# An antibody Fv against the regulator YiaG

The target is YiaG, a DNA-binding transcriptional regulator from Rhodocyclus tenuis. Its site combines a loop near the start of the chain with a second loop and the helices on either side of it.

Target sequence: MKSINAKTVSGADALALRREKKLNQAQFWGPIGVTQSGGSRYENGRNLPKPIRLLLAIAHGSEADSKKAVAQIRGEAS

Starting Fv: VH: EVQLLESGGGLVRPGGSLRLSCAASEFSISNDQLVWVRQAPGKGLEWVSAISPNGGYTYYADSVKSRFTISRDNSKNTLYLQMNSLRAEDTAVYYCARQRSGSDPVPALWGRGTLVTVSS VL: QSVLTQPPSVSAAPGQKVAVSCSGSSSNIGLYHVSWYQQLPGTAPKLLIYDDDSRPSGIPDRFSGSKSGTSATLGITGLQTGDEADYYCGTSDYSLDADVFGGGTRLTVL

Co-folded model of the target and the binder:
């Protein structure tokens, strides 16, 4: 599984990851508070705002990705 | 050479229409978000419109909404901008661009531009 | 007027350094990455910086980008006369549901 970098993850990366996990849009985006239609827009080229990039790493990334994103939010990453 | 070439610019009266084309050479546009950016003479850059790789999502600046239609034909490797109800303030050089992939797609490969002049 | 504010002009001597600022808001720079473009006279724009601080292949490292809060800066060191151009910042804006450019900064190398 490809790691998720919260600084650089894109909507296209999210789409690829969702398909790899075999989830529908509601299953993938719902846990981070994004509607199915909002998720569809992101997957099709609308830029991800910073909070959503962080939440993608936390919700769908590896344990290491999640810890890194949480540390960034808490001001611990540098 | 990898390039984008715009065409279809010219002189048109207010209220008229033009269709711009942007042909890609030596790469396929099929996986790219594409964008139109314009620049009025002596002025800065203005984002006009964008289109998703499969054409399913289109985006427009408020200044052109309902008057301009972006489209693409991936089989012809070409991007289009249909401009209707043209106004003097639409006078500009129109660039097409391929967005680079990354966290936020941004225009990286630019065409040379085509001049649209709207004048009586 | 653009929602991204840039100084209209900056200048410095060859070999020196200059900074071009881009001031935005929590609806644009605060949420999205910043890109920078160089436009030489009579030519199409060229991408210099993407993702706040990354350089495409072929852009020398004397061009740098940074971001703090709702502002971004393009740094140019070792100025050359060929750097004389207009420079634009760009980003997305959540409230406008659109992409936006700054008004542009003309760099003169004296």
């Amino acid at each position: 599984m490809k790691s998720i970098n919260a600084k650089t993850v894109s909507g296209a990366d999210a789409l690829a990851l969702r398909r790899e996990k075999k989830l529908n849009q509601a299953q993938f985006w719902g846990p981070i508070g994004v509607t199915q239609s909002g998720g569809s827009r992101y997957e099709n080229g609308r830029n991800l705002p910073k909070p959503i990039r962080l939440l993608l790493a936390i919700a769908h990334g590896s344990e290491a990705d999640s810890k890194k994103a949480v540390a960034q939010i808490r001001g611990e990453a540098s | 050479e990898v390039q984008l070439l715009e065409s279809g610019g010219g002189l048109v009266r207010p209220g008229g229409s033009l269709r711009l084309s942007c042909a890609a050479s030596e790469f396929s546009i099929s996986n790219d978000q594409l964008v139109w950016v314009r620049q009025a003479p002596g002025k800065g850059l203005e984002w006009v419109s964008a289109i998703s790789p499969n054409g399913g999502y289109t985006y427009y600046a408020d200044s052109v909404k309902s008057r301009f239609t972006i489209s693409r034909d991936n089989s012809k490797n070409t991007l289009y901008l249909q401009m209707n109800s043209l106004r003097a303030e639409d006078t500009a050089v129109y660039y097409c661009a391929r967005q680079r992939s990354g966290s936020d797609p941004v225009p990286a490969l630019w065409g040379r531009g085509t001049l649209v002049t709207v004048s009586s | 007027q653009s929602v991204l504010t840039q100084p209209p002009s900056v200048s410095a001597a060859p070999g020196q350094k200059v900074a071009v600022s881009c001031s935005g808001s929590s609806s644009n720079i605060g949420l999205y990455h910043v890109s920078w473009y160089q436009q030489l006279p009579g030519t199409a724009p060229k991408l210099l910086i993407y993702d706040d601080d990354s350089r495409p292949s072929g852009i020398p490292d004397r061009f740098s980008g940074s971001k703090s809060g709702t502002s971004a800066t393009l740094g140019i060191t070792g100025l050359q006369t060929g750097d004389e151009a207009d420079y634009y910042c760009g980003t997305s804006d959540y409230s406008l549901d659109a992409d936006v450019f700054g008004g542009g900064t003309r760099l003169t190398v004296l």

All structures and outcomes described here are computed predictions, not experimental measurements. Binder residues are marked heavy or light, and numbering runs sequentially along each chain. Each step makes one or more replacements in the baseline, the best design so far.

## The contacts around target Asn44

With heavy Ser52Asn, predicted binding gets better. The serine in CDR-H2 simply rests against target Asn44, whereas asparagine hydrogen-bonds to it, plausibly because its amide reaches further. Heavy Tyr59 also gains a hydrogen bond to the backbone of that residue. The variant becomes the baseline.

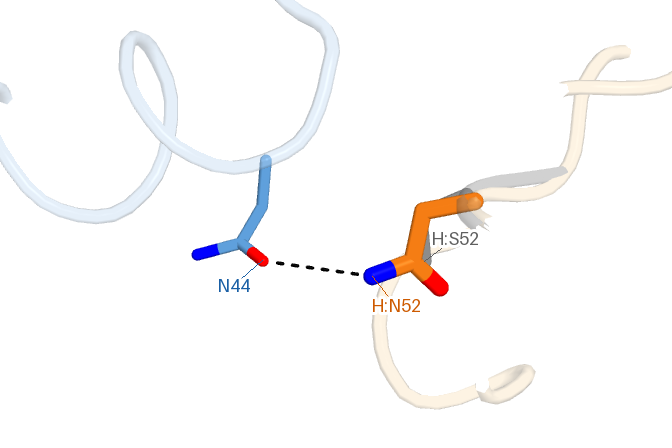
Heavy Ser52Asn beside target Asn44, with the old side chain gray, the new one orange and the target blue. Throughout, dashed lines are the polar contacts of just the one model drawn; some don't hold up in repeat predictions, and the text doesn't count them.

The heavy Tyr57Asn + heavy Tyr59Gln variant is a weaker predicted binder than the baseline. Heavy position 57 still touches target Asn44 but gives up its hydrogen bond to target Ser40 and its packing against target Ser40 and Arg41. Heavy Gln59 makes no lasting contact, and light His33 stops packing against target Lys7. The smaller amides probably cannot cover the surface that the rings do.

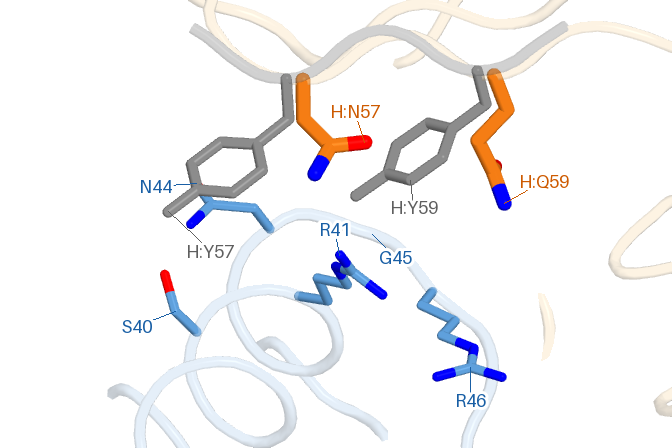
Heavy Tyr57Asn + heavy Tyr59Gln with target Ser40, Arg41, Asn44 and Arg46.

## The loops facing the target's central segment

If you make light Tyr32Lys, predicted binding drops sharply. The CDR-L1 tyrosine lies against target Asn47, Leu48 and Pro49, while the variant has no reliably modelled pose. A flexible cation is presumably a poor substitute for a ring on this uncharged patch within a basic site.

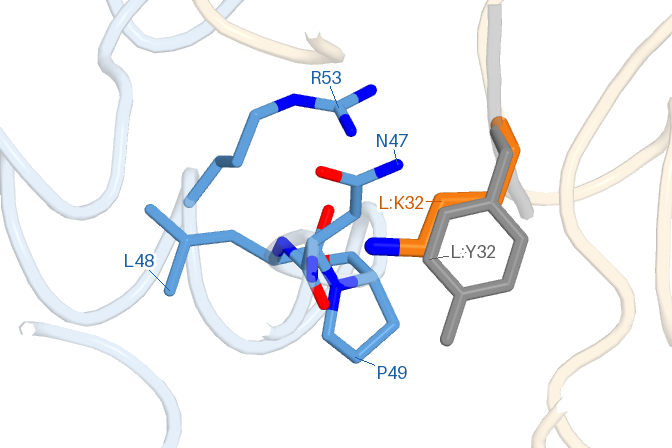
Light Tyr32Lys laid onto the earlier pose, with target Asn47, Leu48, Pro49 and Arg53.

When it comes to heavy Gln33Tyr + light His33Ser, predicted binding gets much worse. Heavy Gln33 only grazes target Gly45, whereas light His33 hydrogen-bonds to the backbone of target Lys7 and lies against target Lys7 and Arg53. The variant cannot be placed with confidence. Losing the histidine is a plausible cause, but this step does not separate the replacements.

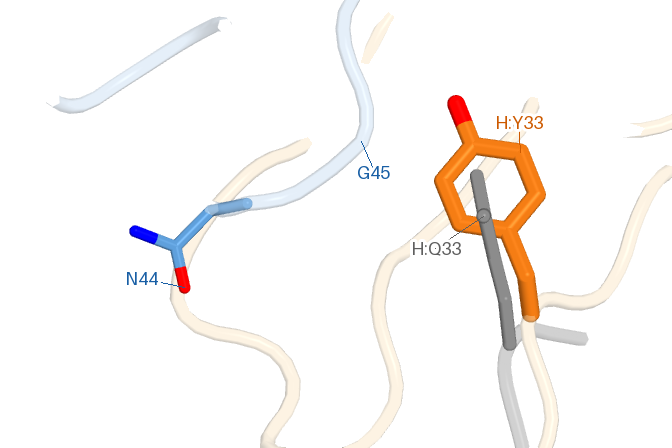
Heavy Gln33Tyr with target Asn44 and Gly45.

The heavy Pro105Gln variant is predicted to bind more strongly and becomes the baseline. Proline in CDR-H3 scarcely reaches target Asn47, but glutamine forms a hydrogen bond to it through the binder's backbone. Heavy Gln33 also settles against target Gly45. Proline restricts the main chain and lacks an amide hydrogen, so its removal may matter more than the new side chain.

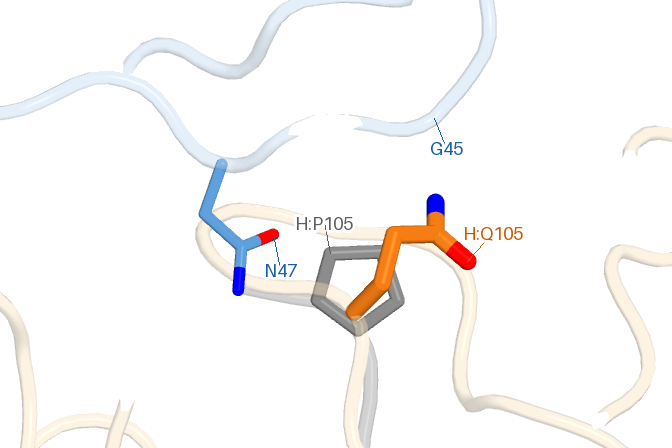
Heavy Pro105Gln with target Gly45 and Asn47.

Make heavy Val106Pro, and predicted binding falls steeply. Neither side chain keeps contact with the target, yet heavy Ser103 leaves target Thr8 and heavy Gln105 loses its backbone bond to target Asn47. Proline likely distorts the loop that presents these neighbours.

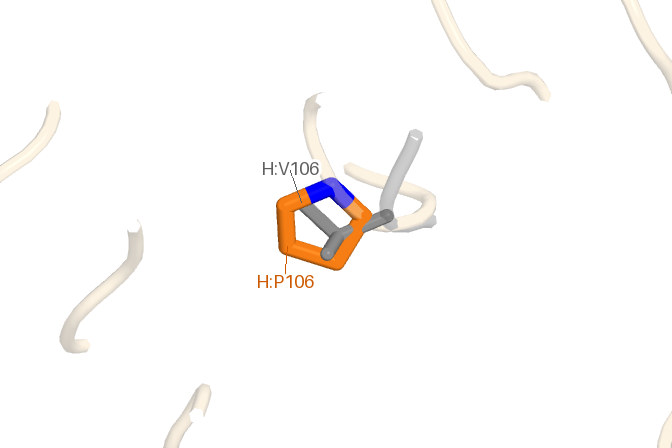
Heavy Val106Pro, with no target residue near enough to draw.

## The light-chain face

With light Leu31Ile, predicted binding stays about where it was, and the baseline keeps leucine. Both residues touch target Pro51 and bond backbone to backbone with target Lys50. Isoleucine adds packing against target Pro49 but loses a backbone hydrogen bond to target Arg53, apparently an even trade.

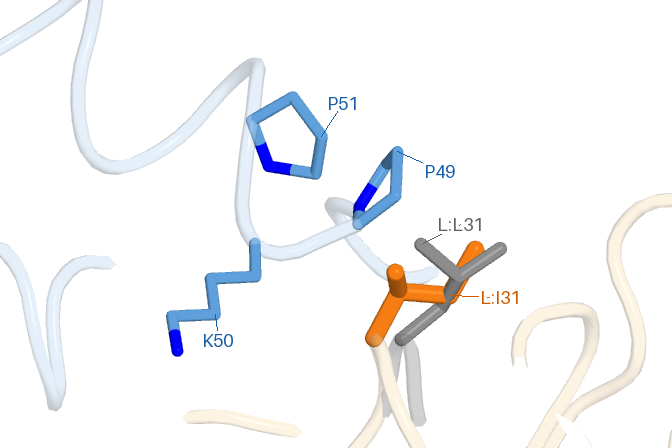
Light Leu31Ile with target Pro49, Lys50 and Pro51.

The light Tyr32Trp + light Ser92Val variant is a far weaker predicted binder, with no trustworthy pose. Tryptophan may crowd the stretch from target Asn47 to Pro49 where tyrosine fits, and valine lacks the hydroxyl that lets light Ser92, in CDR-L3, bond to target Asn47. Either replacement, or both, could be responsible.

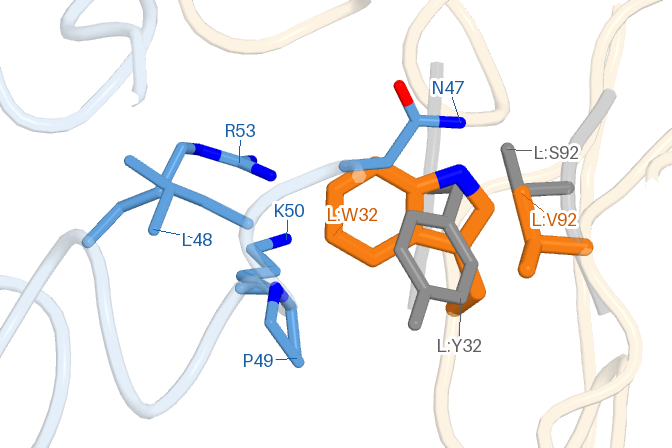
Light Tyr32Trp + light Ser92Val with target Asn47, Leu48, Pro49, Lys50 and Arg53.

If you make light Asp97Thr, modelled binding goes down. The CDR-L3 aspartate forms salt bridges with target Arg41 and Arg46, while neutral threonine merely brushes the latter. The lost charge pairing is the likely cost.

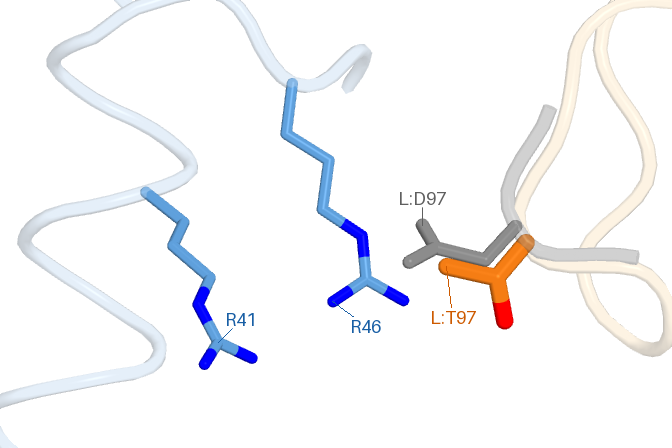
Light Asp97Thr with target Arg41 and Arg46.

## The heavy-chain face

For heavy Gln33Phe + heavy Ser101Lys, predicted binding gets better, and both replacements enter the baseline. In CDR-H1, glutamine lies against target Gly45 alone, while phenylalanine covers target Asn44 as well. Heavy position 101 has no stable contact before or after. The broader packing may explain the gain, though neither replacement is tested alone.

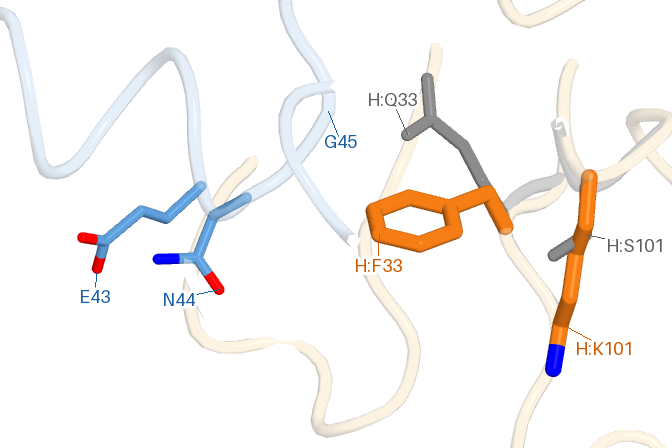
Heavy Gln33Phe + heavy Ser101Lys with target Glu43, Asn44 and Gly45.

The heavy Tyr57Leu + heavy Ser103His variant is expected to bind far more weakly than the baseline. Histidine keeps the packing against target Thr8 and adds a hydrogen bond to its backbone. Leucine, however, retains only target Asn44 and loses target Ser40. Heavy Tyr59 also loses its bond to the target backbone, and light Leu31 parts from target Pro49. These losses seem to outweigh the new bond.

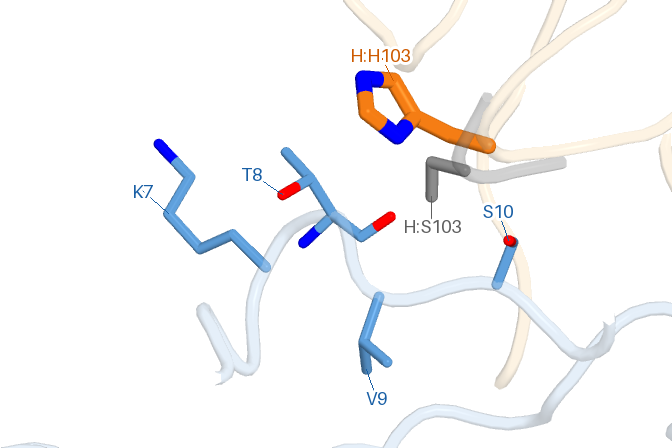
Heavy Ser103His with target Lys7, Thr8, Val9 and Ser10.

Make heavy Tyr59Trp, and computed binding goes down. Tyrosine lies against target Arg41 and Arg46 and bonds to the backbone of target Asn44. Tryptophan touches target Gly45 and Arg46 without that bond, and the backbone of heavy Gly102 releases target Ser10. An aromatic ring alone appears insufficient here.

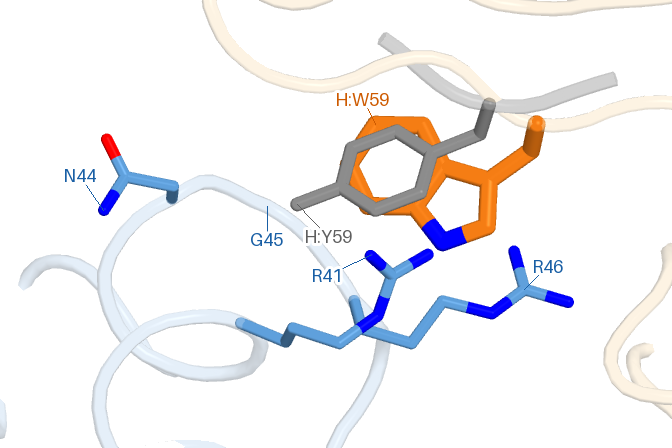
Heavy Tyr59Trp with target Arg41, Asn44, Gly45 and Arg46.

## Polar positions in and around the interface

When it comes to light His33Asp, predicted binding gets much worse. Both the new aspartate and heavy Asp104 gain salt bridges to target Arg53, but the histidine's packing and its bond to the backbone of target Lys7 disappear. Light Lys67 also comes close to the like-charged target Lys50. Charge pairing apparently cannot make up for the histidine's fit.

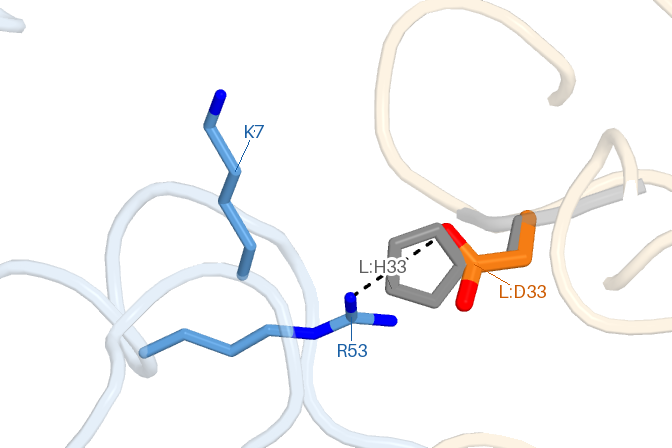
Light His33Asp with target Lys7 and Arg53.

The heavy Tyr57Gln + heavy Asp104Trp variant is a far weaker predicted binder than the baseline. It removes the ring that meets target Ser40 and Asn44 and adds bulk where aspartate rests against target Asn47. No dependable pose emerges, so the contacts cannot apportion the loss.

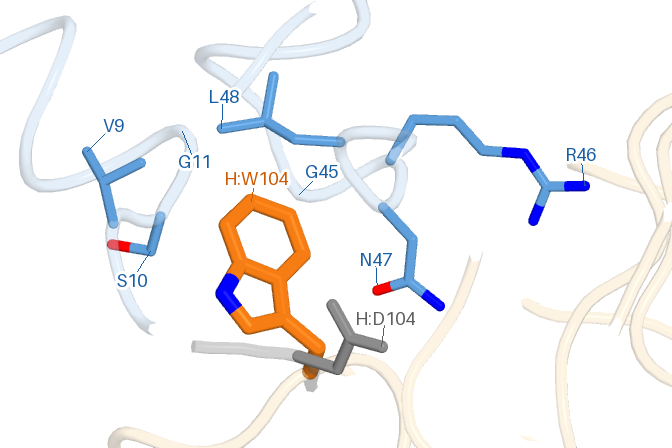
Heavy Asp104Trp with target Val9 to Gly11 and Gly45 to Leu48.

If you make light Ser54Asp, predicted binding stays roughly put, and the baseline is unchanged. Neither residue at this CDR-L2 position engages the target steadily, so the added charge is probably too remote to matter.

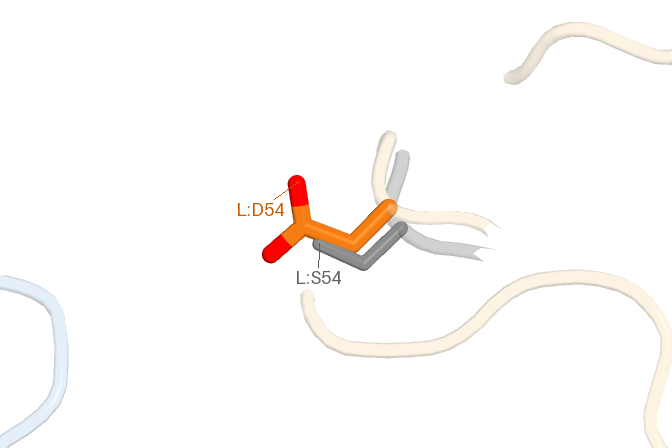
Light Ser54Asp, with no target residue near enough to draw.

## The interface as a whole

The best design carries heavy Gln33Phe + heavy Ser52Asn + heavy Ser101Lys + heavy Pro105Gln. It is predicted to bind far better than the starting Fv, with a confidently modelled interface.

Final Fv: VH: EVQLLESGGGLVRPGGSLRLSCAASEFSISNDFLVWVRQAPGKGLEWVSAINPNGGYTYYADSVKSRFTISRDNSKNTLYLQMNSLRAEDTAVYYCARQRKGSDQVPALWGRGTLVTVSS VL: QSVLTQPPSVSAAPGQKVAVSCSGSSSNIGLYHVSWYQQLPGTAPKLLIYDDDSRPSGIPDRFSGSKSGTSATLGITGLQTGDEADYYCGTSDYSLDADVFGGGTRLTVL

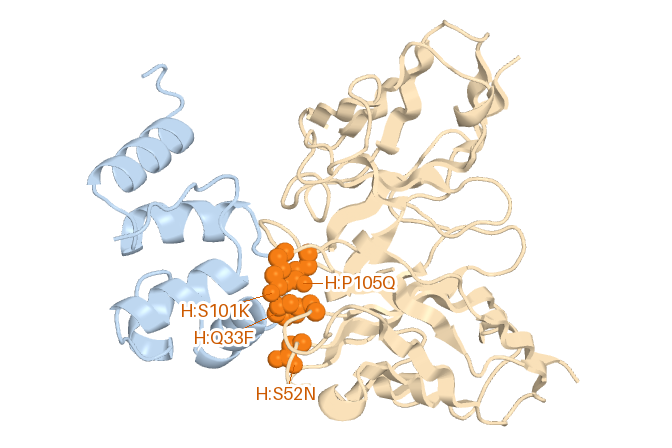
The final complex, with the target pale blue, the binder pale orange and the changed side chains as orange spheres.

In the heavy chain, the predictions favor rings and hydrogen-bonding groups around target Ser40 to Arg46: asparagine at 52, tyrosine at 59, and probably tyrosine at 57 and phenylalanine at 33, both of which are varied only alongside other replacements. They also favor keeping proline out of heavy 105 and 106, leaving the backbone able to reach target Asn47.

In the light chain, they favor leucine or isoleucine at 31, tyrosine at 32 against target Asn47 to Pro49, histidine at 33 beside target Lys7, and aspartate at 97 for target Arg41 and Arg46, with serine at 92 best retained. Although the site is basic, the predictions argue against trading a well-fitted ring for a charge of either sign.